Editing a minibinder against sarcosine oxidase subunit gamma

The target was the gamma subunit of bacterial sarcosine oxidase.

Target sequence: MTVDLREIALPRQVDLRVDPIAPAATRIGELLGTPLPVVPNTGSEAVLWLGPDEWLVFGASEDQLRTALGDTPGSVVDVSANRVVYELSGPDARDVLEQGCAIDLHPRAFGPGRCAQTMLARANVILHQVDAAPTYRLLVRPSFAGYLTSWLRDAMSAAG

Starting binder sequence: MRRRRRRRRRELVKEVLEESKRQVEYYEKAVEEYAKKGSKKVYPLKVMLLEYREKMESALRVLR

Predicted complex (target, then binder):
């Protein structure tokens, strides 16, 4: 019975807004090495879908994204300070999350490459499943980080 | 502890379900109105409708 919780550092977090059908969106996909996801609640380690014209980007800098956006209406904002990132991984990780996550985490409903803006207990989180081990990433406002980590460690002690 | 967390999760999920229902109703009406106008803005509304329908279905599955 194993589950691990650790804080990780991503090099950057950049909020991107752009019309997904504009040529700039294609250029940004090329910059990232993967198309901007347009299926709701999907993502990769480079980028997460947050809405029809909004993504959270890890795979490029603010300057690179602004250059690719060019004169296209939209926005590029470095939000690296807005969320702390935790990885919860191991065979029991889903059982831990299911003690308080507001969405169905059964593998048929939530698997690798899925992301969601949801709640875990009383904290708003961005939840991203990275792989089938499973590995989950939880992005949370710093003001809730202490609450969330305390909640997670308590839930981890009950996962048996 | 585990029983207490299960009860609190179900309460949270019920709140999420009710909010998702309200959003589905809003976006269904908005999609209909903008579709009648032939507006290109209907596309992002349809995407949000799909998002909230998925949230509603997810909440229902947790509660069943």
């Amino acid at each position: 019975m194993t589950v691990d919780l650790r804080e990780i550092a991503l090099p950057r977090q950049v909020d991107l807004r752009v019309d997904p059908i504009a040529p700039a969106a294609t250029r940004i996909g090329e910059l990232l090495g993967t198309p901007l996801p347009v299926v709701p609640n999907t993502g990769s380690e480079a980028v997460l879908w947050l809405g029809p014209d909004e993504w959270l980007v890890f795979g490029a800098s603010e300057d690179q994204l602004r250059t690719a956006l060019g004169d296209t209406p939209g926005s590029v904002v470095d939000v690296s300070a807005n969320r702390v990132v935790y990885e919860l991984s191991g065979p029991d990780a889903r059982d831990v999350l299911e003690q308080g996550c507001a969405i169905d985490l059964h593998p048929r409903a939530f698997g690798p490459g899925r992301c969601a803006q949801t709640m875990l207990a009383r904290a708003n989180v961005i939840l991203h499943q990275v792989d089938a081990a499973p590995t989950y990433r939880l992005l949370v406002r710093p003001s809730f980080a202490g609450y969330l980590t305390s909640w997670l460690r308590d839930a981890m002690s009950a996962a048996g | 502890m585990r029983r207490r967390r299960r009860r609190r999760r179900r309460e949270l999920v019920k709140e999420v379900l009710e909010e998702s229902k309200r959003q589905v109703e809003y976006y269904e009406k908005a999609v209909e109105e903008y579709a009648k106008k032939g507006s290109k803005k209907v596309y992002p509304l349809k995407v949000m409708l799909l998002e909230y329908r998925e949230k509603m279905e997810s909440a229902l599955r947790v509660l069943r």

All structures and binding effects described here were predicted by computer, and none was measured in an experiment.

The first variant changed Arg22 to Glu in the binder's first helix and was expected to reduce affinity greatly. Arg22 had made no steady contact with the target, yet the variant could not be docked with confidence. The contacts did not explain this sensitivity to a charge reversal.

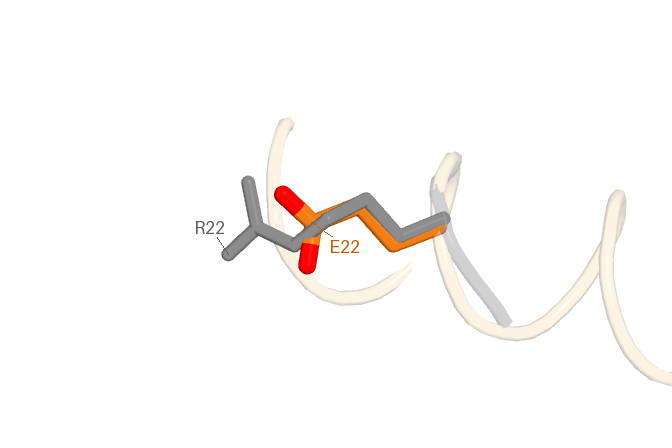
Arg22 to Glu overlaid on the parent's pose, with the old side chain gray, the new one orange, and no target residue (blue in the close-ups) near enough to draw. Dashes in these pictures mark polar contacts in a single prediction; the discussion ignores those that don't recur across predictions.

Changing Arg9 to Ser, in the same helix, was expected to reduce affinity sharply. Arg9 had hydrogen-bonded to the backbone of target Glu98, Cys101 and Ile103 while resting against Glu98, Gln99 and Gly100. Serine was probably far too short to bridge these sites, and no reliable binding mode emerged.

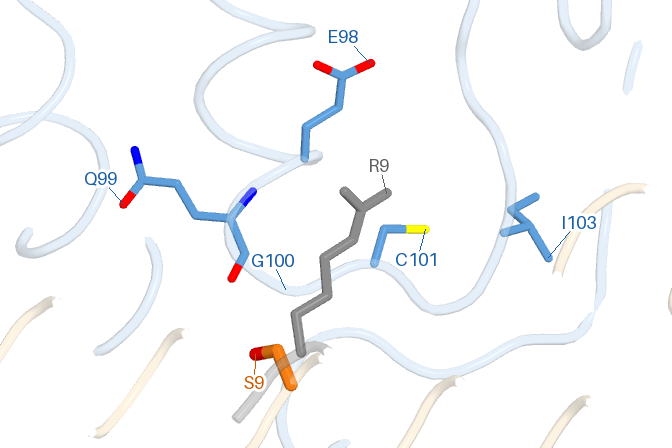
Arg9 to Ser overlaid on the parent's pose, with target Glu98, Gln99, Gly100, Cys101 and Ile103.

Leu12 to Val, one turn further along, was expected to reduce affinity. The leucine had filled a nonpolar spot formed by target Ala102 and Met119, and the variant's placement was uncertain. Valine is also hydrophobic, but it is shorter and branches near the backbone, so it may have lacked the reach.

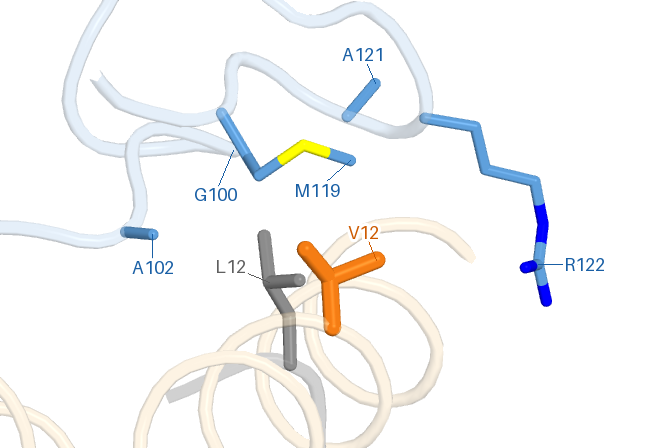
Leu12 to Val, with target Ala102, Met119 and Ala121.

A variant combining Arg5 to Glu, Arg8 to Lys, Arg9 to Glu and Arg61 to Lys was expected to reduce affinity severely. In the parent, Arg5 formed a salt bridge with target Asp154, Arg61 formed one with Asp104, and Arg8 lay near the like-charged Arg122. The two new glutamates plausibly clashed in charge with target Asp154 and Glu98, but no convincing complex formed and the four effects could not be separated.

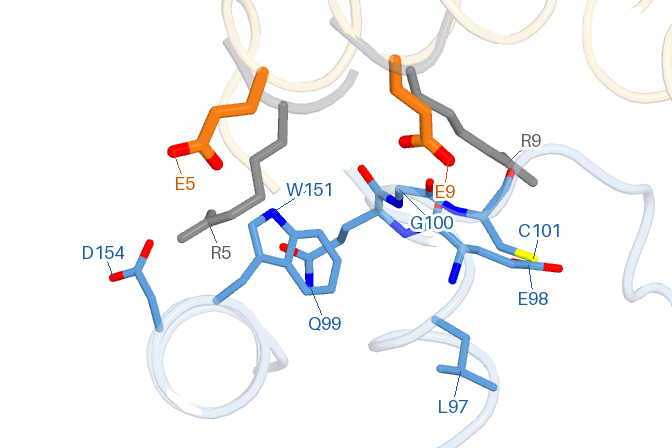
Arg9 to Glu and Arg5 to Glu overlaid on the parent's pose, with target Glu98, Gln99, Trp151 and Asp154.

On its own, Arg5 to Thr was expected to reduce affinity. Besides pairing with Asp154, this arginine near the start of the first helix had hydrogen-bonded to target Gln99 and lain against Trp151. Threonine has neither the charge nor the length for that combination, which may explain why the variant found no dependable pose.

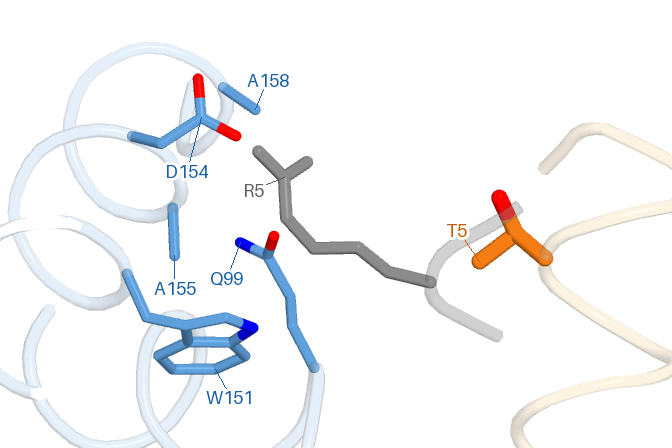
Arg5 to Thr overlaid on the parent's pose, with target Gln99, Trp151 and Asp154.

Leu12 to Lys, Val47 to Leu, Glu51 to Trp and Glu54 to Ser were together expected to reduce affinity by a wide margin. On the binder's second helix, Val47 had touched target Trp49 and Pro52, Glu51 had hydrogen-bonded to Asn41, and Glu54 had formed a salt bridge with Arg114. Giving up that bridge or putting a charge in Leu12's nonpolar spot could each have been costly, but the uncertain pose singled out no cause.

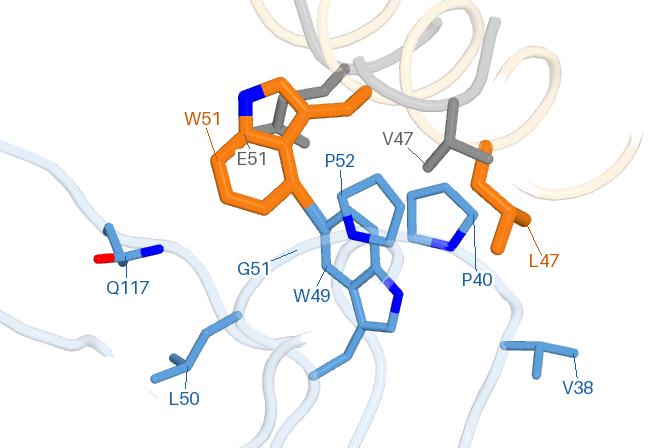
Glu51 to Trp and Val47 to Leu, with target Pro40, Trp49 and Pro52.

Arg61 to Glu, near the end of the second helix, was expected to reduce affinity steeply. The arginine had leaned on target Asp104, a loop residue, and paired with its charge. Glutamate presumably turned that attraction into repulsion, and the binder no longer docked reliably.

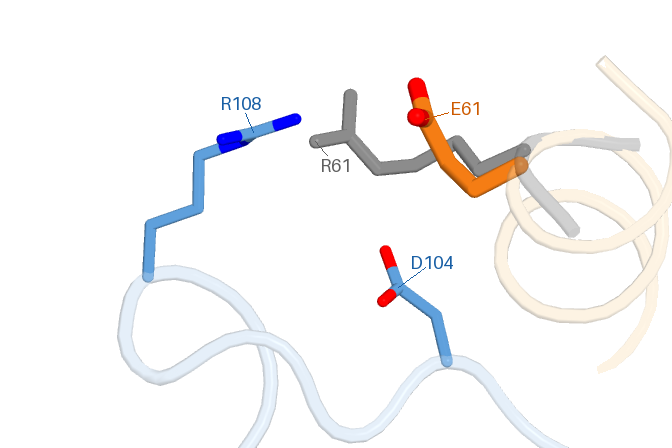
Arg61 to Glu overlaid on the parent's pose, with target Asp104 and Arg108.

Arg9 to Lys was expected to reduce affinity greatly, and the variant had no trustworthy pose. Lysine keeps the positive charge but ends in a single amino group, whereas arginine's flat guanidinium spreads hydrogen-bond donors over three nitrogens. That geometry seemed necessary for holding the backbone of target Glu98, Cys101 and Ile103 at once.

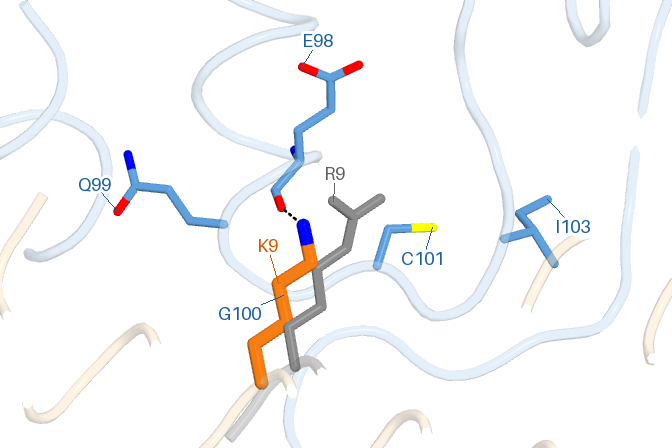
Arg9 to Lys, with target Glu98, Gln99, Gly100, Cys101 and Ile103.

Arg5 to Ala, Val47 to Ser, Met48 to Phe and Glu54 to Lys, made together, were expected to reduce affinity. They removed the side chains that had paired with target Asp154 and Arg114 and changed two that had covered Pro52. Lys54 would also have faced the like charge of Arg114. With no clear binding mode, the individual contributions remained unknown.

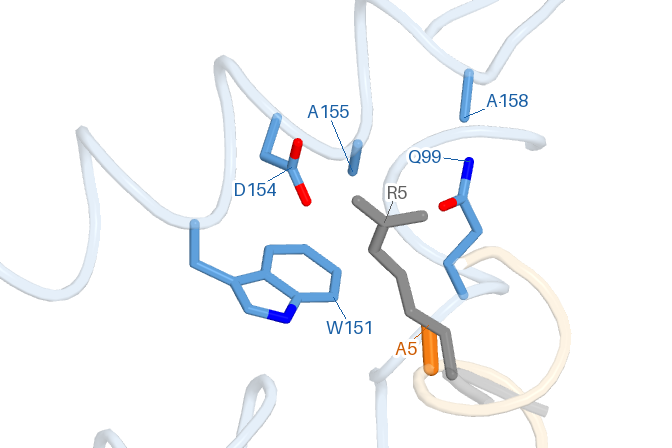
Arg5 to Ala overlaid on the parent's pose, with target Gln99, Trp151 and Asp154.

Pro44 to Val, in the second helix, was expected to enhance affinity greatly, and this variant became the parent. Both residues rested on target Pro52, so the contacts alone did not explain the gain. Proline lacks the backbone NH used in helical hydrogen bonding, and replacing it may have steadied the helix while preserving a nonpolar contact.

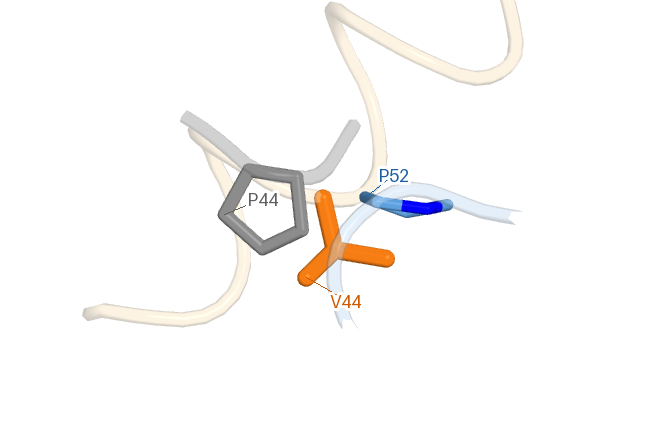
Pro44 to Val, with target Pro52.

In this parent, Arg9 to Glu was expected to reduce affinity drastically. A carboxylate cannot donate the hydrogen bonds that arginine had made to the target backbone, and it would sit close to acidic Glu98. The variant could not be placed reliably, suggesting that Val44 did not compensate for losing this anchor.

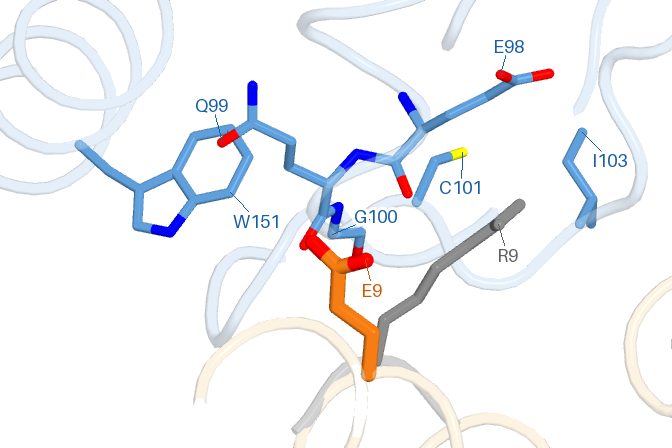
Arg9 to Glu overlaid on the parent's pose, with target Glu98, Gln99, Cys101 and Ile103.

Val16 to Ile, in the first helix, was expected to reduce affinity substantially. Both side chains only grazed target Ala102, leaving the size of the effect unexplained. The extra carbon might have disturbed the binder's own packing.

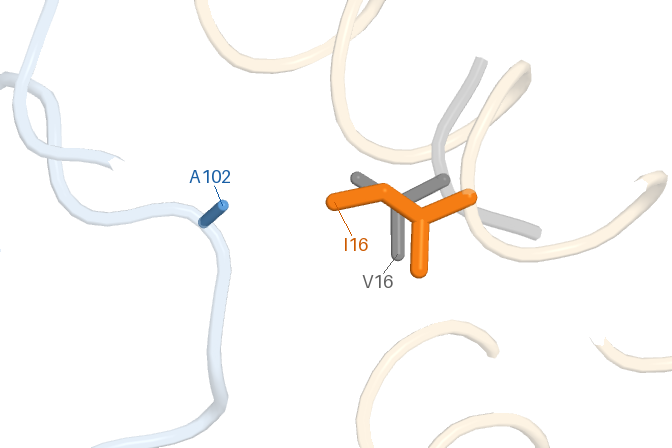
Val16 to Ile, with target Ala102.

Arg5 to His was expected to reduce affinity. Histidine hydrogen-bonded to target Gln99 and Asp154 and retained the parent's contact with Ala155, but the salt bridge and the packing against Trp151 disappeared. Hydrogen bonds from a shorter, mostly neutral side chain apparently could not replace them.

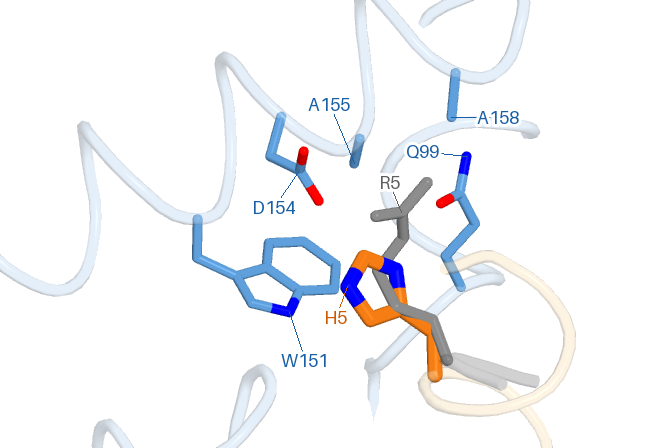
Arg5 to His, with target Gln99, Trp151, Asp154 and Ala155.

The combination of Arg9 to His, Leu12 to Met, Val47 to Ile and Arg61 to Lys was expected to reduce affinity heavily. The last three edits kept the general chemistry facing target Met119, Pro52 and Asp104, respectively. Given the single edits at position 9, losing its backbone hydrogen bonds was the likeliest reason the pose became uncertain, although this variant did not isolate that effect.

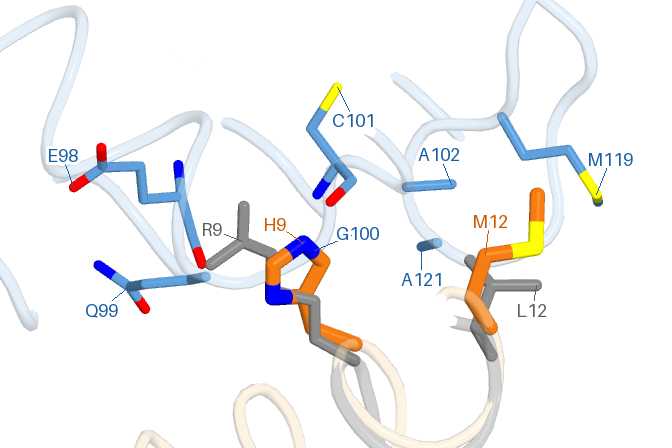
Arg9 to His and Leu12 to Met overlaid on the parent's pose, with target Glu98, Cys101, Ala102 and Met119.

Arg6 to Ser, Arg9 to Trp, Val44 to Trp and Val47 to Arg were jointly expected to reduce affinity greatly, with no credible complex modelled. Arg6 had only brushed target Asp95, Glu98 and Gln99, while both valines had lain on Pro52. Replacing Arg9 could have been enough to cause the loss, so little could be concluded about the other edits.

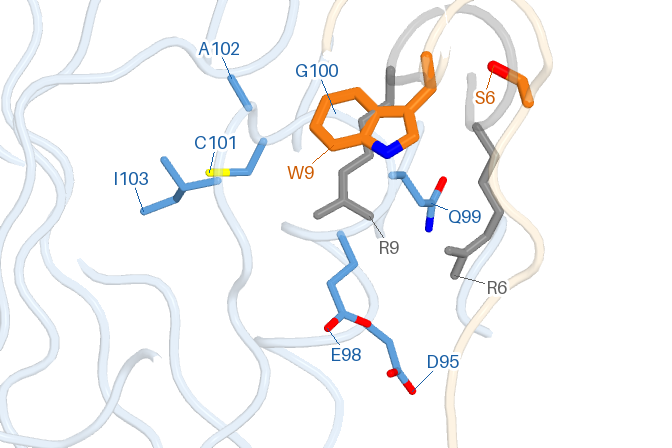
Arg9 to Trp and Arg6 to Ser overlaid on the parent's pose, with target Asp95, Glu98, Gln99 and Cys101.

Alone, Leu12 to Met was expected to leave affinity about the same, and the parent was kept. Methionine reached target Ala102 and Met119 just as leucine had. Alongside the valine result, this suggested that the spot needed a sufficiently long nonpolar side chain but allowed some freedom of shape.

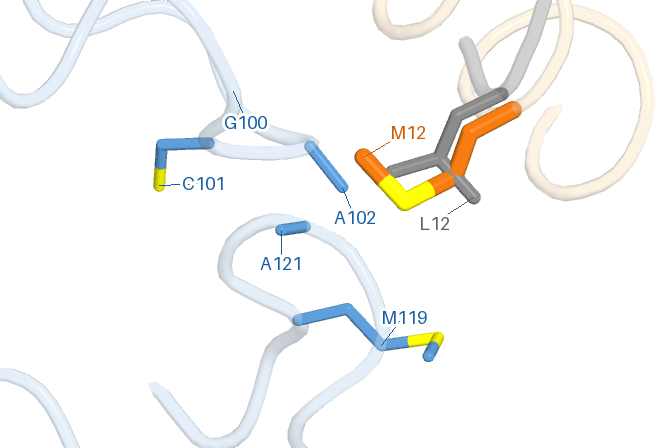
Leu12 to Met, with target Ala102 and Met119.

Glu51 to His, in the second helix, was expected to enhance affinity and was carried forward. Histidine preserved the hydrogen bond to target Asn41 and the contact with Trp49 while adding one with Pro40. Binder Val47 traded Trp49 for Pro40, and Arg5 no longer packed against Asp154. A polar aromatic ring may have suited this patch because it could both hydrogen-bond and lie against other rings.

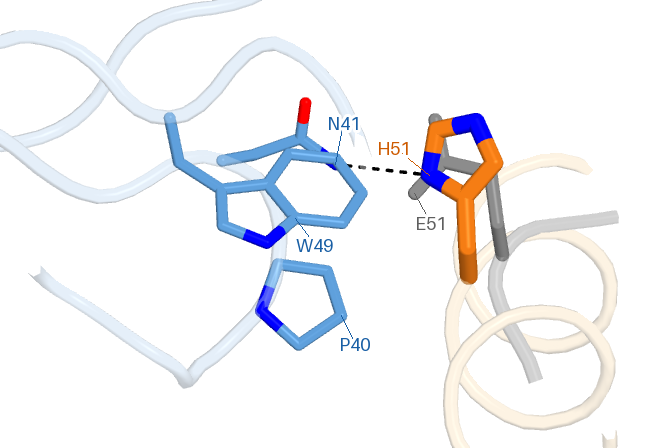
Glu51 to His, with target Pro40, Asn41 and Trp49.

Arg8 to Leu, Glu33 to Val, Val44 to Tyr and Tyr52 to Glu were together expected to enhance affinity, and all four were kept. Binder positions 8, 33 and 52 made no steady target contact before or after. Tyr44 covered target Pro52 and extended to Asp53, so its broader surface may have helped, but effects of the other edits on the binder's fold or charge could not be excluded.

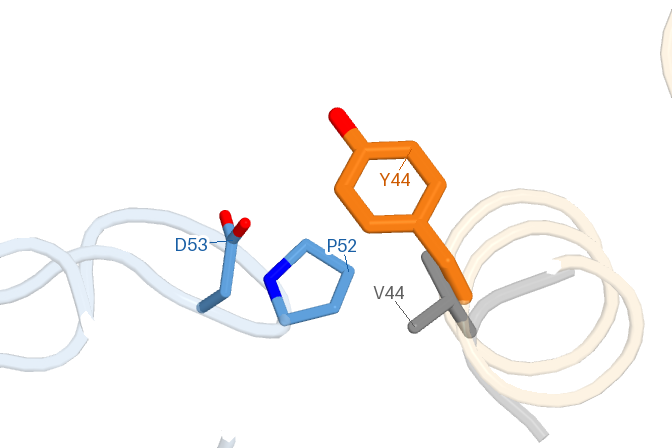
Val44 to Tyr, with target Pro52 and Asp53.

That variant was the best overall, with a confidently modelled interface and a predicted affinity far above that of the start. It differed from the starting binder by Arg8 to Leu, Glu33 to Val, Pro44 to Tyr, Glu51 to His and Tyr52 to Glu.

Final binder sequence: MRRRRRRLRRELVKEVLEESKRQVEYYEKAVEVYAKKGSKKVYYLKVMLLHEREKMESALRVLR

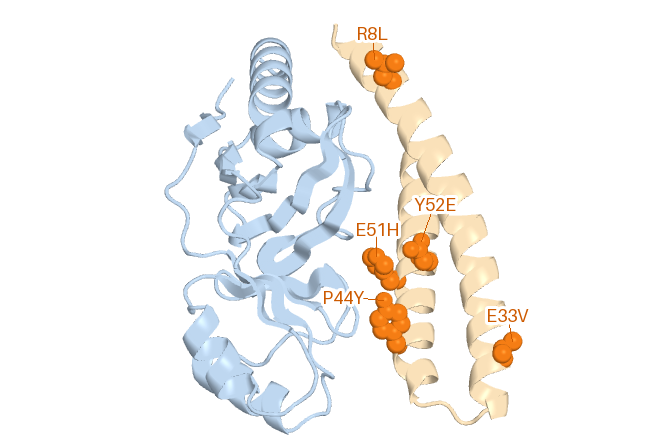
The final complex, with the target pale blue, the binder pale orange and side chains that differ from the start shown as orange spheres.

On the binder's first helix, the predictions favored Arg9 to grip the target backbone from Glu98 to Ile103, Arg5 to engage Gln99, Trp151 and Asp154, and leucine or methionine at position 12 against Ala102 and Met119. On the second helix, they favored Arg61 opposite target Asp104, His51 beside Asn41 and Trp49, and valine over proline at position 44, with tyrosine serving there in the best design. Binder Val47 and Met48 on target Pro52, and Glu54 paired with Arg114, also persisted, though they were never tested singly.

The predictions disfavored every tested replacement of Arg9, even lysine, as well as shorter side chains at positions 5 and 12 and a negative charge facing target Asp104. They also favored keeping binder Val16 and Arg22, despite how little either touched the target.